Scientist: The target is a type II bacterial toxin-antitoxin system ParE-like toxin domain-containing protein: MSGELSEAGIEVYESPVFKKALDMLCDEDVAIIEDEIDIIIANPEIGQQKRGDLSYLRVHKFSLNGQQVLLGYNWQEEKLTLHLLMKISTITPKSVARLI

The starting nanobody, numbered sequentially, is: QVQLQESGGGLVQAGGSLRLSCKASGITFSTYDMTWYRQAPGKERELVALITTSGRTYTVDSVKGRFTISRDNVQNTVYLEMNNLKPEDTAVYYCNAQNSDGNLRYWGQGTQVTVSS

Co-folded model of the target and the binder:
């Protein structure tokens, strides 16, 4: 017999900043981002938790077309909030350096 | 009705190999990410490996190079090939199916893997 079936959902939310970043990507790149989101759902502690005033944020780092990408998220009680998505190779303000 | 049925577990000596299978029914299998988790007595369930609908894989560091996840969308089956098994791999292994939003998640009943020293 099959095991217990669960339809309890994971709540996934996207910040406006994350959504805009995702909308700028081609379909192939979006598919890779979606795969990385699924990995986070399967293992929410994969991202490095940040410190201090950024402690609500975990950052998952992965490669997209040879370029390092940061996905900032929060995981709390079956709720995933996708906060930011950015490429490291961009010249960035000092605040981004804290995410690396 | 959705069913996930694991098989292939058992008792094996350290350094040995096993191949786990999980056959799914009642879903459009090719549209689900498939995942293996494991749970040892007194420990929390942990991710082992994931394979996406496109066939991309992720494997946790503790088993990387030793375990391989794969899928057969014709047979509606996901596999976990486990090589160079260690006593710390002893656990109940669970199959999981999840659609892209995480709204629908199904679990198998698990199969026991016991690795003796």
């Amino acid at each position: 017999m099959s095991g217990e079936l669960s339809e309890a959902g994971i709540e996934v939310y996207e910040s406006p900043v994350f959504k805009k970043a995702l909308d700028m990507l081609c379909d192939e790149d979006v598919a890779i981002i979606e795969d990385e989101i699924d990995i986070i759902i399967a293992n929410p502690e994969i991202g490095q938790q940040k410190r201090g005033d950024l402690s609500y944020l975990r950052v998952h780092k992965f490669s997209l077309n040879g370029q390092q990408v940061l996905l900032g998220y929060n995981w709390q009680e079956e709720k995933l909030t996708l906060h930011l998505l950015m490429k490291i190779s961009t010249i960035t303000p000092k605040s981004v350096a804290r995410l690396i | 009705q959705v069913q996930l049925q694991e098989s292939g577990g058992g008792l094996v000596q350290a350094g040995g190999s096993l191949r786990l299978s999980c056959k799914a029914s009642g879903i459009t299998f090719s549209t689900y990410d498939m995942t293996w988790y494991r749970q040892a007595p007194g420990k929390e369930r942990e991710l082992v490996a994931l394979i996406t609908t496109s066939g991309r894989t992720y494997t946790v560091d503790s088993v990387k190079g030793r375990f391989t996840i794969s899928r057969d969308n014709v047979q509606n089956t996901v596999y976990l090939e486990m090589n160079n098994l260690k006593p710390e791999d002893t656990a109940v292994y669970y199959c999981n199916a999840q659609n892209s939003d995480g709204n629908l998640r199904y679990w198998g009943q698990g199969t026991q893997v016991t690795v003796s020293s």

All structures and binding effects here are predicted, not measured.

How does the binder change Leu50→Gly rate: better, worse or equivalent?

Colleague: Far worse, by prediction. Leu50, in CDR2, rests against target Ile39. Glycine has no side chain to supply that hydrophobic contact, which may be why no reliable binding arrangement emerges.

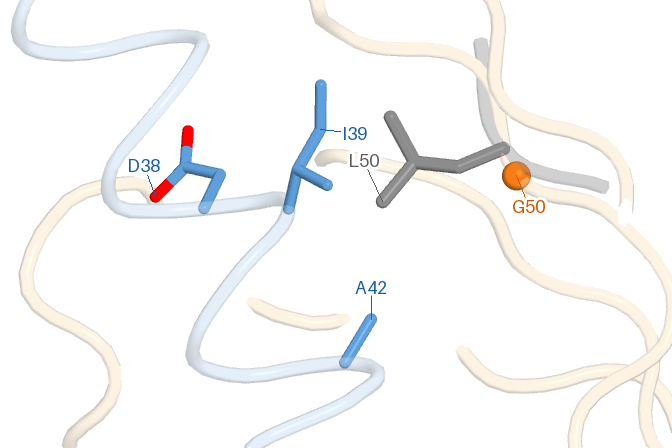
Leu50→Gly near target Asp38, Ile39 and Ala42, with the old residue gray, the new orange and the target blue. Here and below, any dashes link polar atoms that lie close in one sampled model; only those that persist from model to model count as bonds in the text.

Scientist: Should Arg56→Gln + Gly102→Ser + Tyr106→Leu enhance or reduce affinity?

Colleague: A large reduction is expected. In the baseline, binder Arg56 forms salt bridges with target Asp35 and Glu36, which neutral glutamine cannot. In CDR3, Gly102 shares a backbone hydrogen bond with target Ile10, and Tyr106 grazes target Leu5 and Ser6. The mutant cannot be placed reliably, and any of these changes could contribute.

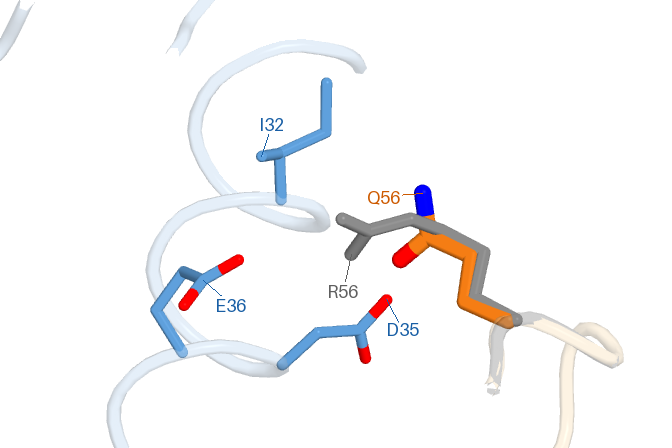
Arg56→Gln overlaid on the baseline pose, near target Asp35 and Glu36.

Scientist: Arg105→Leu would impair recognition of the target. True?

Colleague: True, in the prediction. This CDR3 arginine lies against target Ile10 and pairs with target Glu78. Leucine only brushes the surface, giving up both the salt bridge and the close packing.

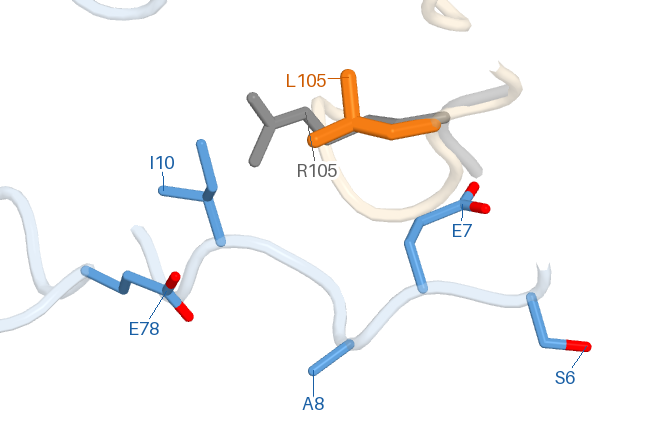
Arg105→Leu near target Glu7, Ile10 and Glu78.

Scientist: Would Leu50→Ala + Gly102→Ser bind less well than the baseline?

Colleague: Yes, predicted binding is far weaker, with no convincing fit. Alanine may be too short to reach target Ile39, and serine may disturb the backbone bond to target Ile10.

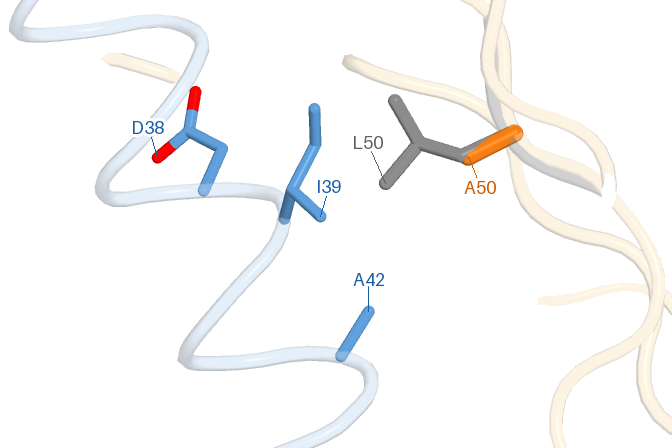
Leu50→Ala overlaid on the baseline pose, near target Ile39 and Ala42.

Scientist: Is Leu50→Tyr expected to increase affinity?

Colleague: No, a large decrease is expected, and the binder's placement becomes uncertain. The space beside target Ile39 probably suits a compact aliphatic group better than a bulky ring.

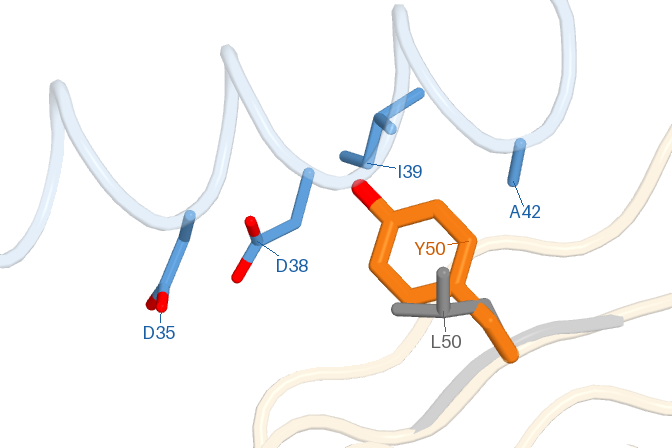
Leu50→Tyr overlaid on the baseline pose, near target Asp38, Ile39 and Ala42.

Scientist: Is Leu50→Asp + Arg56→Tyr + Arg105→Gly better, worse or equivalent?

Colleague: It is predicted to be much worse, with no dependable complex. It puts a charge where hydrophobic target Ile39 sat and removes the arginines that pair with target Asp35, Glu36 and Glu78. Each change is plausibly costly.

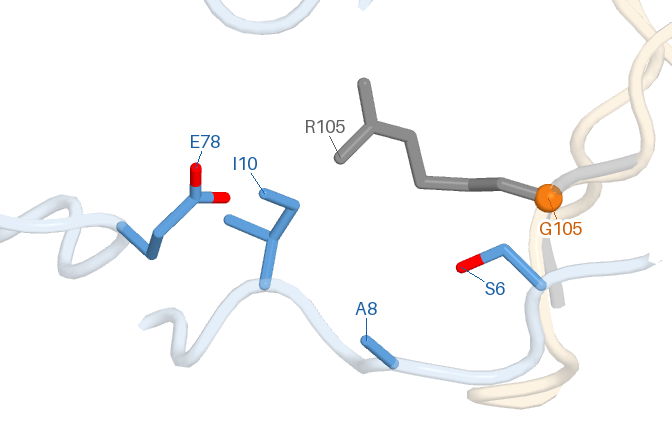
Arg105→Gly overlaid on the baseline pose, near target Ile10 and Glu78.

Scientist: Is Arg56→Lys affinity-enhancing or affinity-reducing?

Colleague: It is expected to be strongly reducing, and no clear binding mode remains. Lysine keeps the charge, so arginine's reach and branched hydrogen-bonding group may be what suits target Asp35 and Glu36.

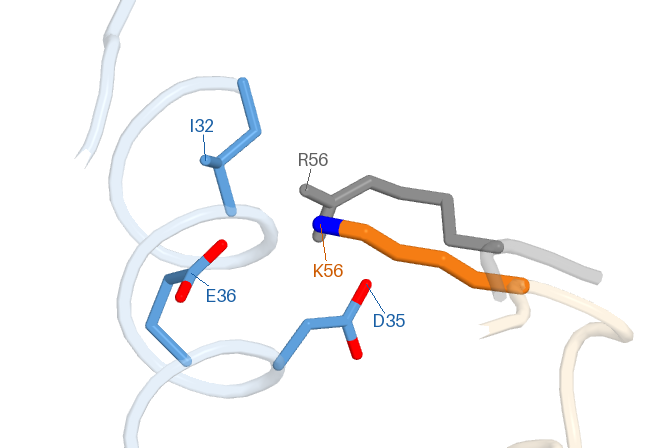
Arg56→Lys near target Ile32, Asp35 and Glu36.

Scientist: Asp33→Arg would impair recognition. True?

Colleague: True, severe impairment is predicted. Asp33, in CDR1, sits near the like-charged target Asp38, so reversing its charge looks attractive. Yet the mutant finds no reliable fit, perhaps because arginine is too large there.

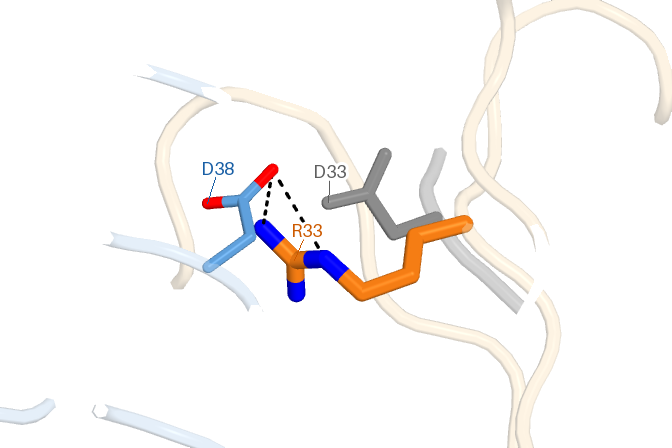
Asp33→Arg near target Asp38.

Scientist: Would Ser100→His + Asp101→Asn bind less well than the baseline?

Colleague: No, it is predicted to bind better and becomes the baseline. Both CDR3 positions previously only skimmed the target. Now His100 packs against target Glu34, while Asn101 meets target Val12 and hydrogen-bonds through its backbone to target Asp38. Shedding a negative charge beside this acidic helix may help, though neither change can be credited alone.

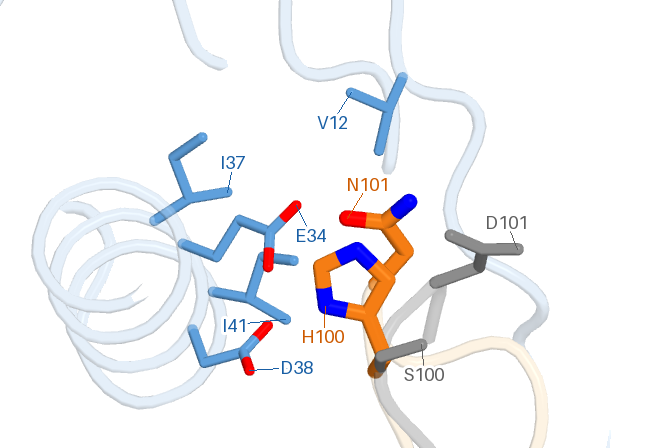
Ser100→His + Asp101→Asn near target Val12, Glu34 and Asp38.

Scientist: Should Asn101→Ser increase affinity?

Colleague: No, a decrease is expected. Serine keeps neither the packing on target Val12 nor the bond to target Asp38. Since that bond comes from the backbone, asparagine's side chain may help position the loop.

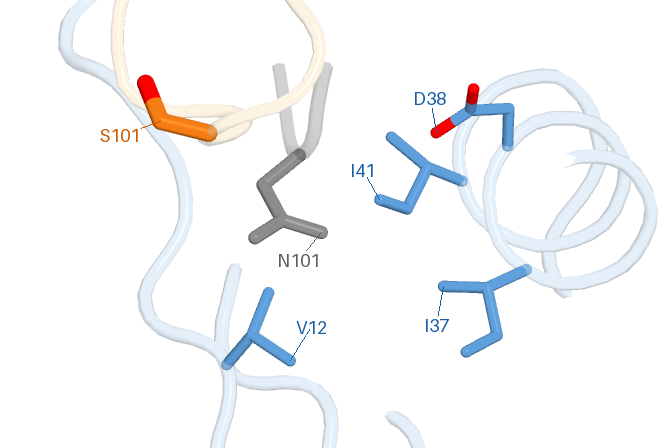
Asn101→Ser near target Val12 and Asp38.

Scientist: How about Asp33→Glu + Asn101→Ser: better, worse or equivalent?

Colleague: Far worse, as modelled. Glutamate retains the negative charge against target Asp38, and serine again makes no lasting contact. Binder His100 also leaves target Glu34. A new backbone bond between binder Asn103 and target Gly9 apparently cannot compensate.

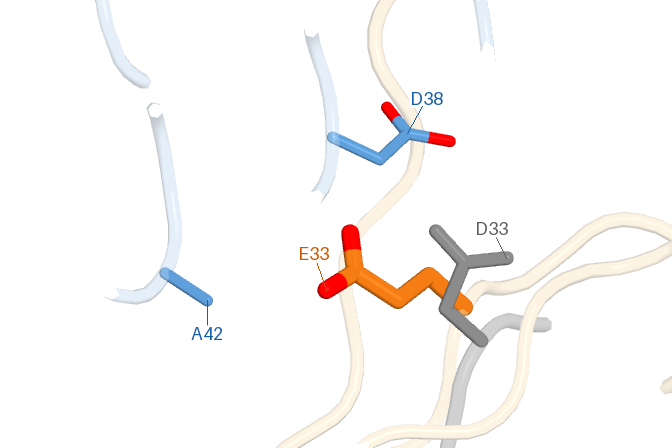
Asp33→Glu near target Asp38 and Ala42.

Scientist: Would Tyr58→Gln + Asn101→Asp + Tyr106→Pro enhance or reduce affinity?

Colleague: A steep reduction is expected, with no trustworthy placement. In the baseline, CDR2's Tyr58 covers target Ile39 and Ile46, and binder Tyr106 meets target Leu5. The mutant removes both rings and restores an acid near target Asp38. Proline may also distort CDR3.

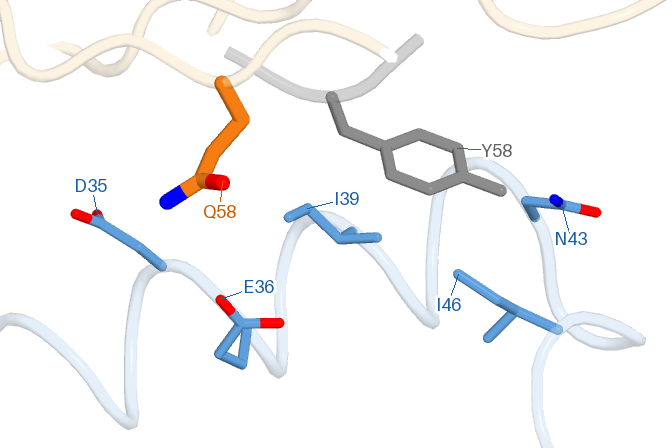
Tyr58→Gln near target Ile39, Asn43 and Ile46.

Scientist: Ser54→Glu + Tyr58→Trp would impair recognition. True?

Colleague: True, and the predicted loss is large. Tryptophan still covers target Ile39 and Ile46, but glutamate forfeits the CDR2 serine's hydrogen bond to target Asp35 and may be repelled. Binder Glu44 also ends up near target Glu45. The two changes' effects cannot be separated.

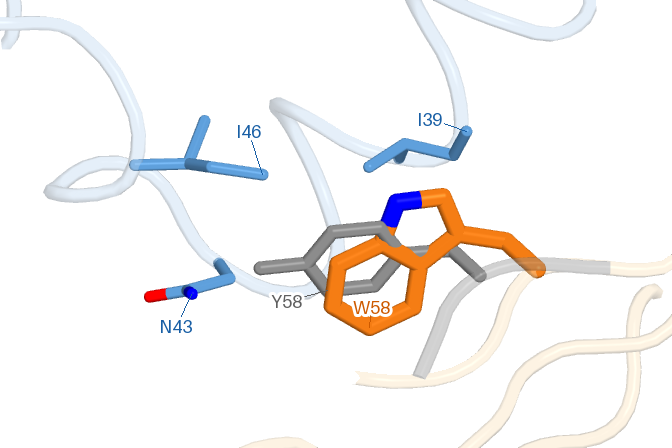
Tyr58→Trp near target Ile39, Asn43 and Ile46.

Scientist: Would Asp33→Thr bind less well than the baseline?

Colleague: No, predicted binding improves, and the change is kept. Small, neutral threonine replaces the repulsion from target Asp38 with a hydrogen bond while staying packed against it. Elsewhere, binder Thr52 and Trp107 gain hydrogen bonds to target Asp35 and Leu5 respectively, and binder His100 reaches target Ile37.

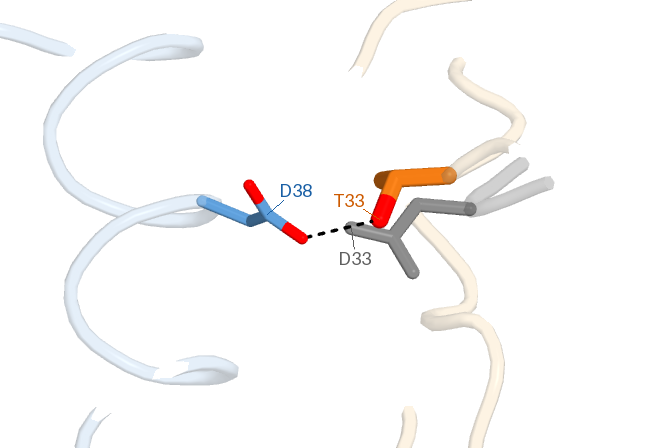
Asp33→Thr near target Asp38.

Scientist: Is Arg56→Ser + Asn103→Phe + Tyr106→Gln expected to increase affinity?

Colleague: No, it is expected to fall. Serine hydrogen-bonds to target Asp35 but gives up the salt bridges, phenylalanine settles on target Ile10, and glutamine loses target Ser6. The binder shifts, gaining CDR3 contacts but losing hydrogen bonds from its Thr52, Ser54 and Arg105.

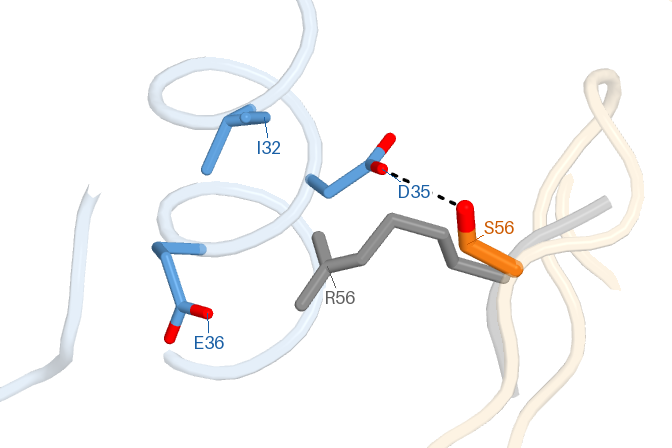
Arg56→Ser near target Ile32, Asp35 and Glu36.

Scientist: Does Thr33→Tyr make a better, worse or equivalent binder?

Colleague: A worse one, by prediction. The ring still touches target Asp38 but loses the hydrogen bond, probably because its hydroxyl sits too far out. A new bond from binder Tyr58 to target Asn43 seems insufficient to offset that.

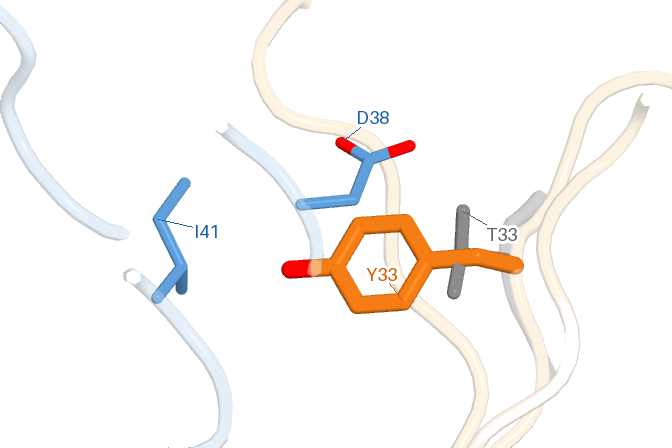
Thr33→Tyr near target Asp38 and Ile41.

Scientist: Is Ser54→Asp + Asn103→Ala + Arg105→Gly enhancing or reducing?

Colleague: It is expected to reduce affinity greatly, leaving no credible arrangement. Binder Asn103 only grazes target Gly9, but binder Arg105 now forms salt bridges with target Glu7 and Glu78 and bonds to the target backbone at Glu7 and Ala8. Losing that arginine could hurt, as could an acid facing target Asp35.

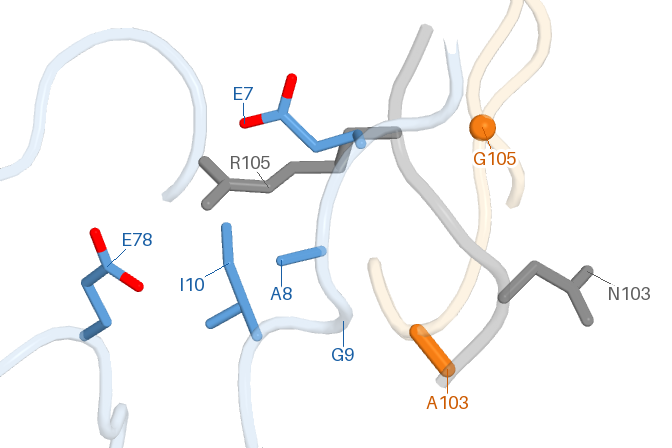
Asn103→Ala + Arg105→Gly near target Glu7, Gly9 and Glu78.

Scientist: Tyr106→Leu would impair recognition. True?

Colleague: True, the predicted damage is severe. Leucine still rests on target Ser6, though binder Arg105 loses its hydrogen bond to the backbone of target Ala8. The contacts don't explain so large a drop.

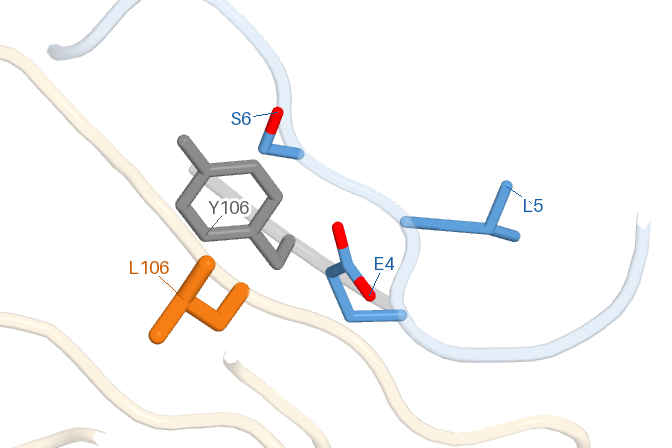
Tyr106→Leu near target Glu4, Leu5 and Ser6.

Scientist: Would Leu50→Val + Tyr58→Met + Leu104→Arg bind less well than the baseline?

Colleague: No, it is predicted to bind better, and all three changes are kept. Valine holds target Ile39 and adds Ala42, while methionine keeps target Ile39 and trades Ile46 for Asn43. In CDR3, where leucine made only glancing contact, arginine lies along target Ser6 and Glu7, hydrogen-bonding to that serine's side chain and backbone. Binder Thr52 also reaches target Ile39. The gain could come from either loop or both.

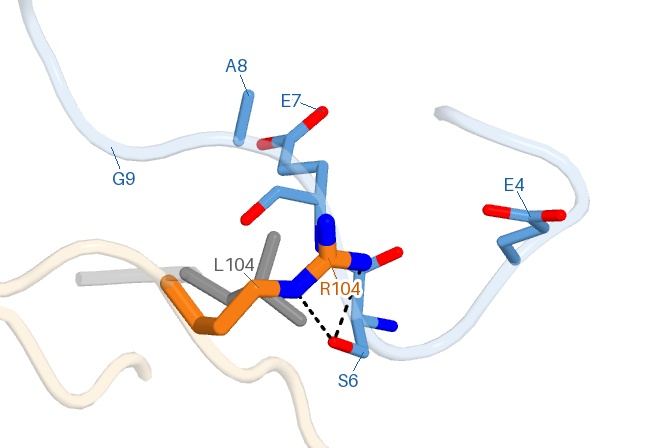
Leu104→Arg near target Glu4, Ser6 and Glu7.

Scientist: Which design is best overall?

Colleague: That mutant, which carries Asp33→Thr + Leu50→Val + Tyr58→Met + Ser100→His + Asp101→Asn + Leu104→Arg. Its interface is confidently modelled, and it is predicted to bind far better than the starting nanobody: QVQLQESGGGLVQAGGSLRLSCKASGITFSTYTMTWYRQAPGKERELVAVITTSGRTMTVDSVKGRFTISRDNVQNTVYLEMNNLKPEDTAVYYCNAQNHNGNRRYWGQGTQVTVSS

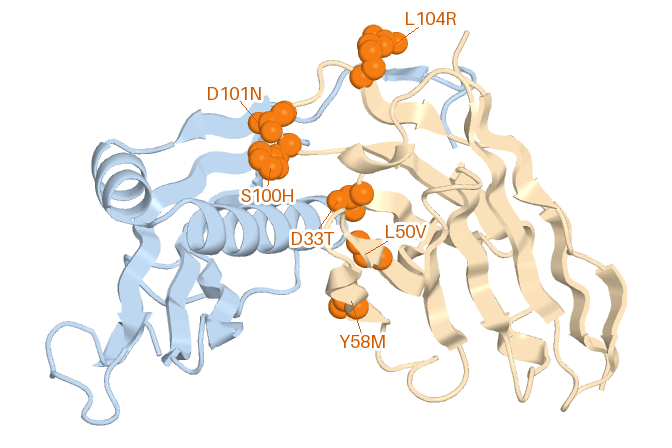
The final complex, with the target pale blue, the binder pale orange and the changed side chains as orange spheres.

Scientist: What does this target want from a binder?

Colleague: Along its acidic helix, the predictions favor small hydroxyl side chains at binder positions 33, 52 and 54, bonding to target Asp38 and Asp35, plus arginine at 56 for target Glu36. Binder His100 and Asn101 help as a pair. Around target Ile39 and Ala42, they favor moderately sized hydrophobic residues such as binder Val50 and Met58, supported by framework Tyr37 and Leu47.

Along the target's stretch from Leu5 to Ile10, binder residues 103 to 107 supply packing and backbone hydrogen bonds. The favored side chains there are Arg105, which pairs with target Glu7 and Glu78, and Tyr106. Binder Arg104 fits too, though its separate contribution is unknown.

The predictions argue against acidic or bulky residues at binder position 33, glycine or tyrosine at 50, even lysine at 56, serine at 101, and leucine at 105 or 106. Acids at 54 and 101 also look unfavorable, although that evidence comes only from combined changes.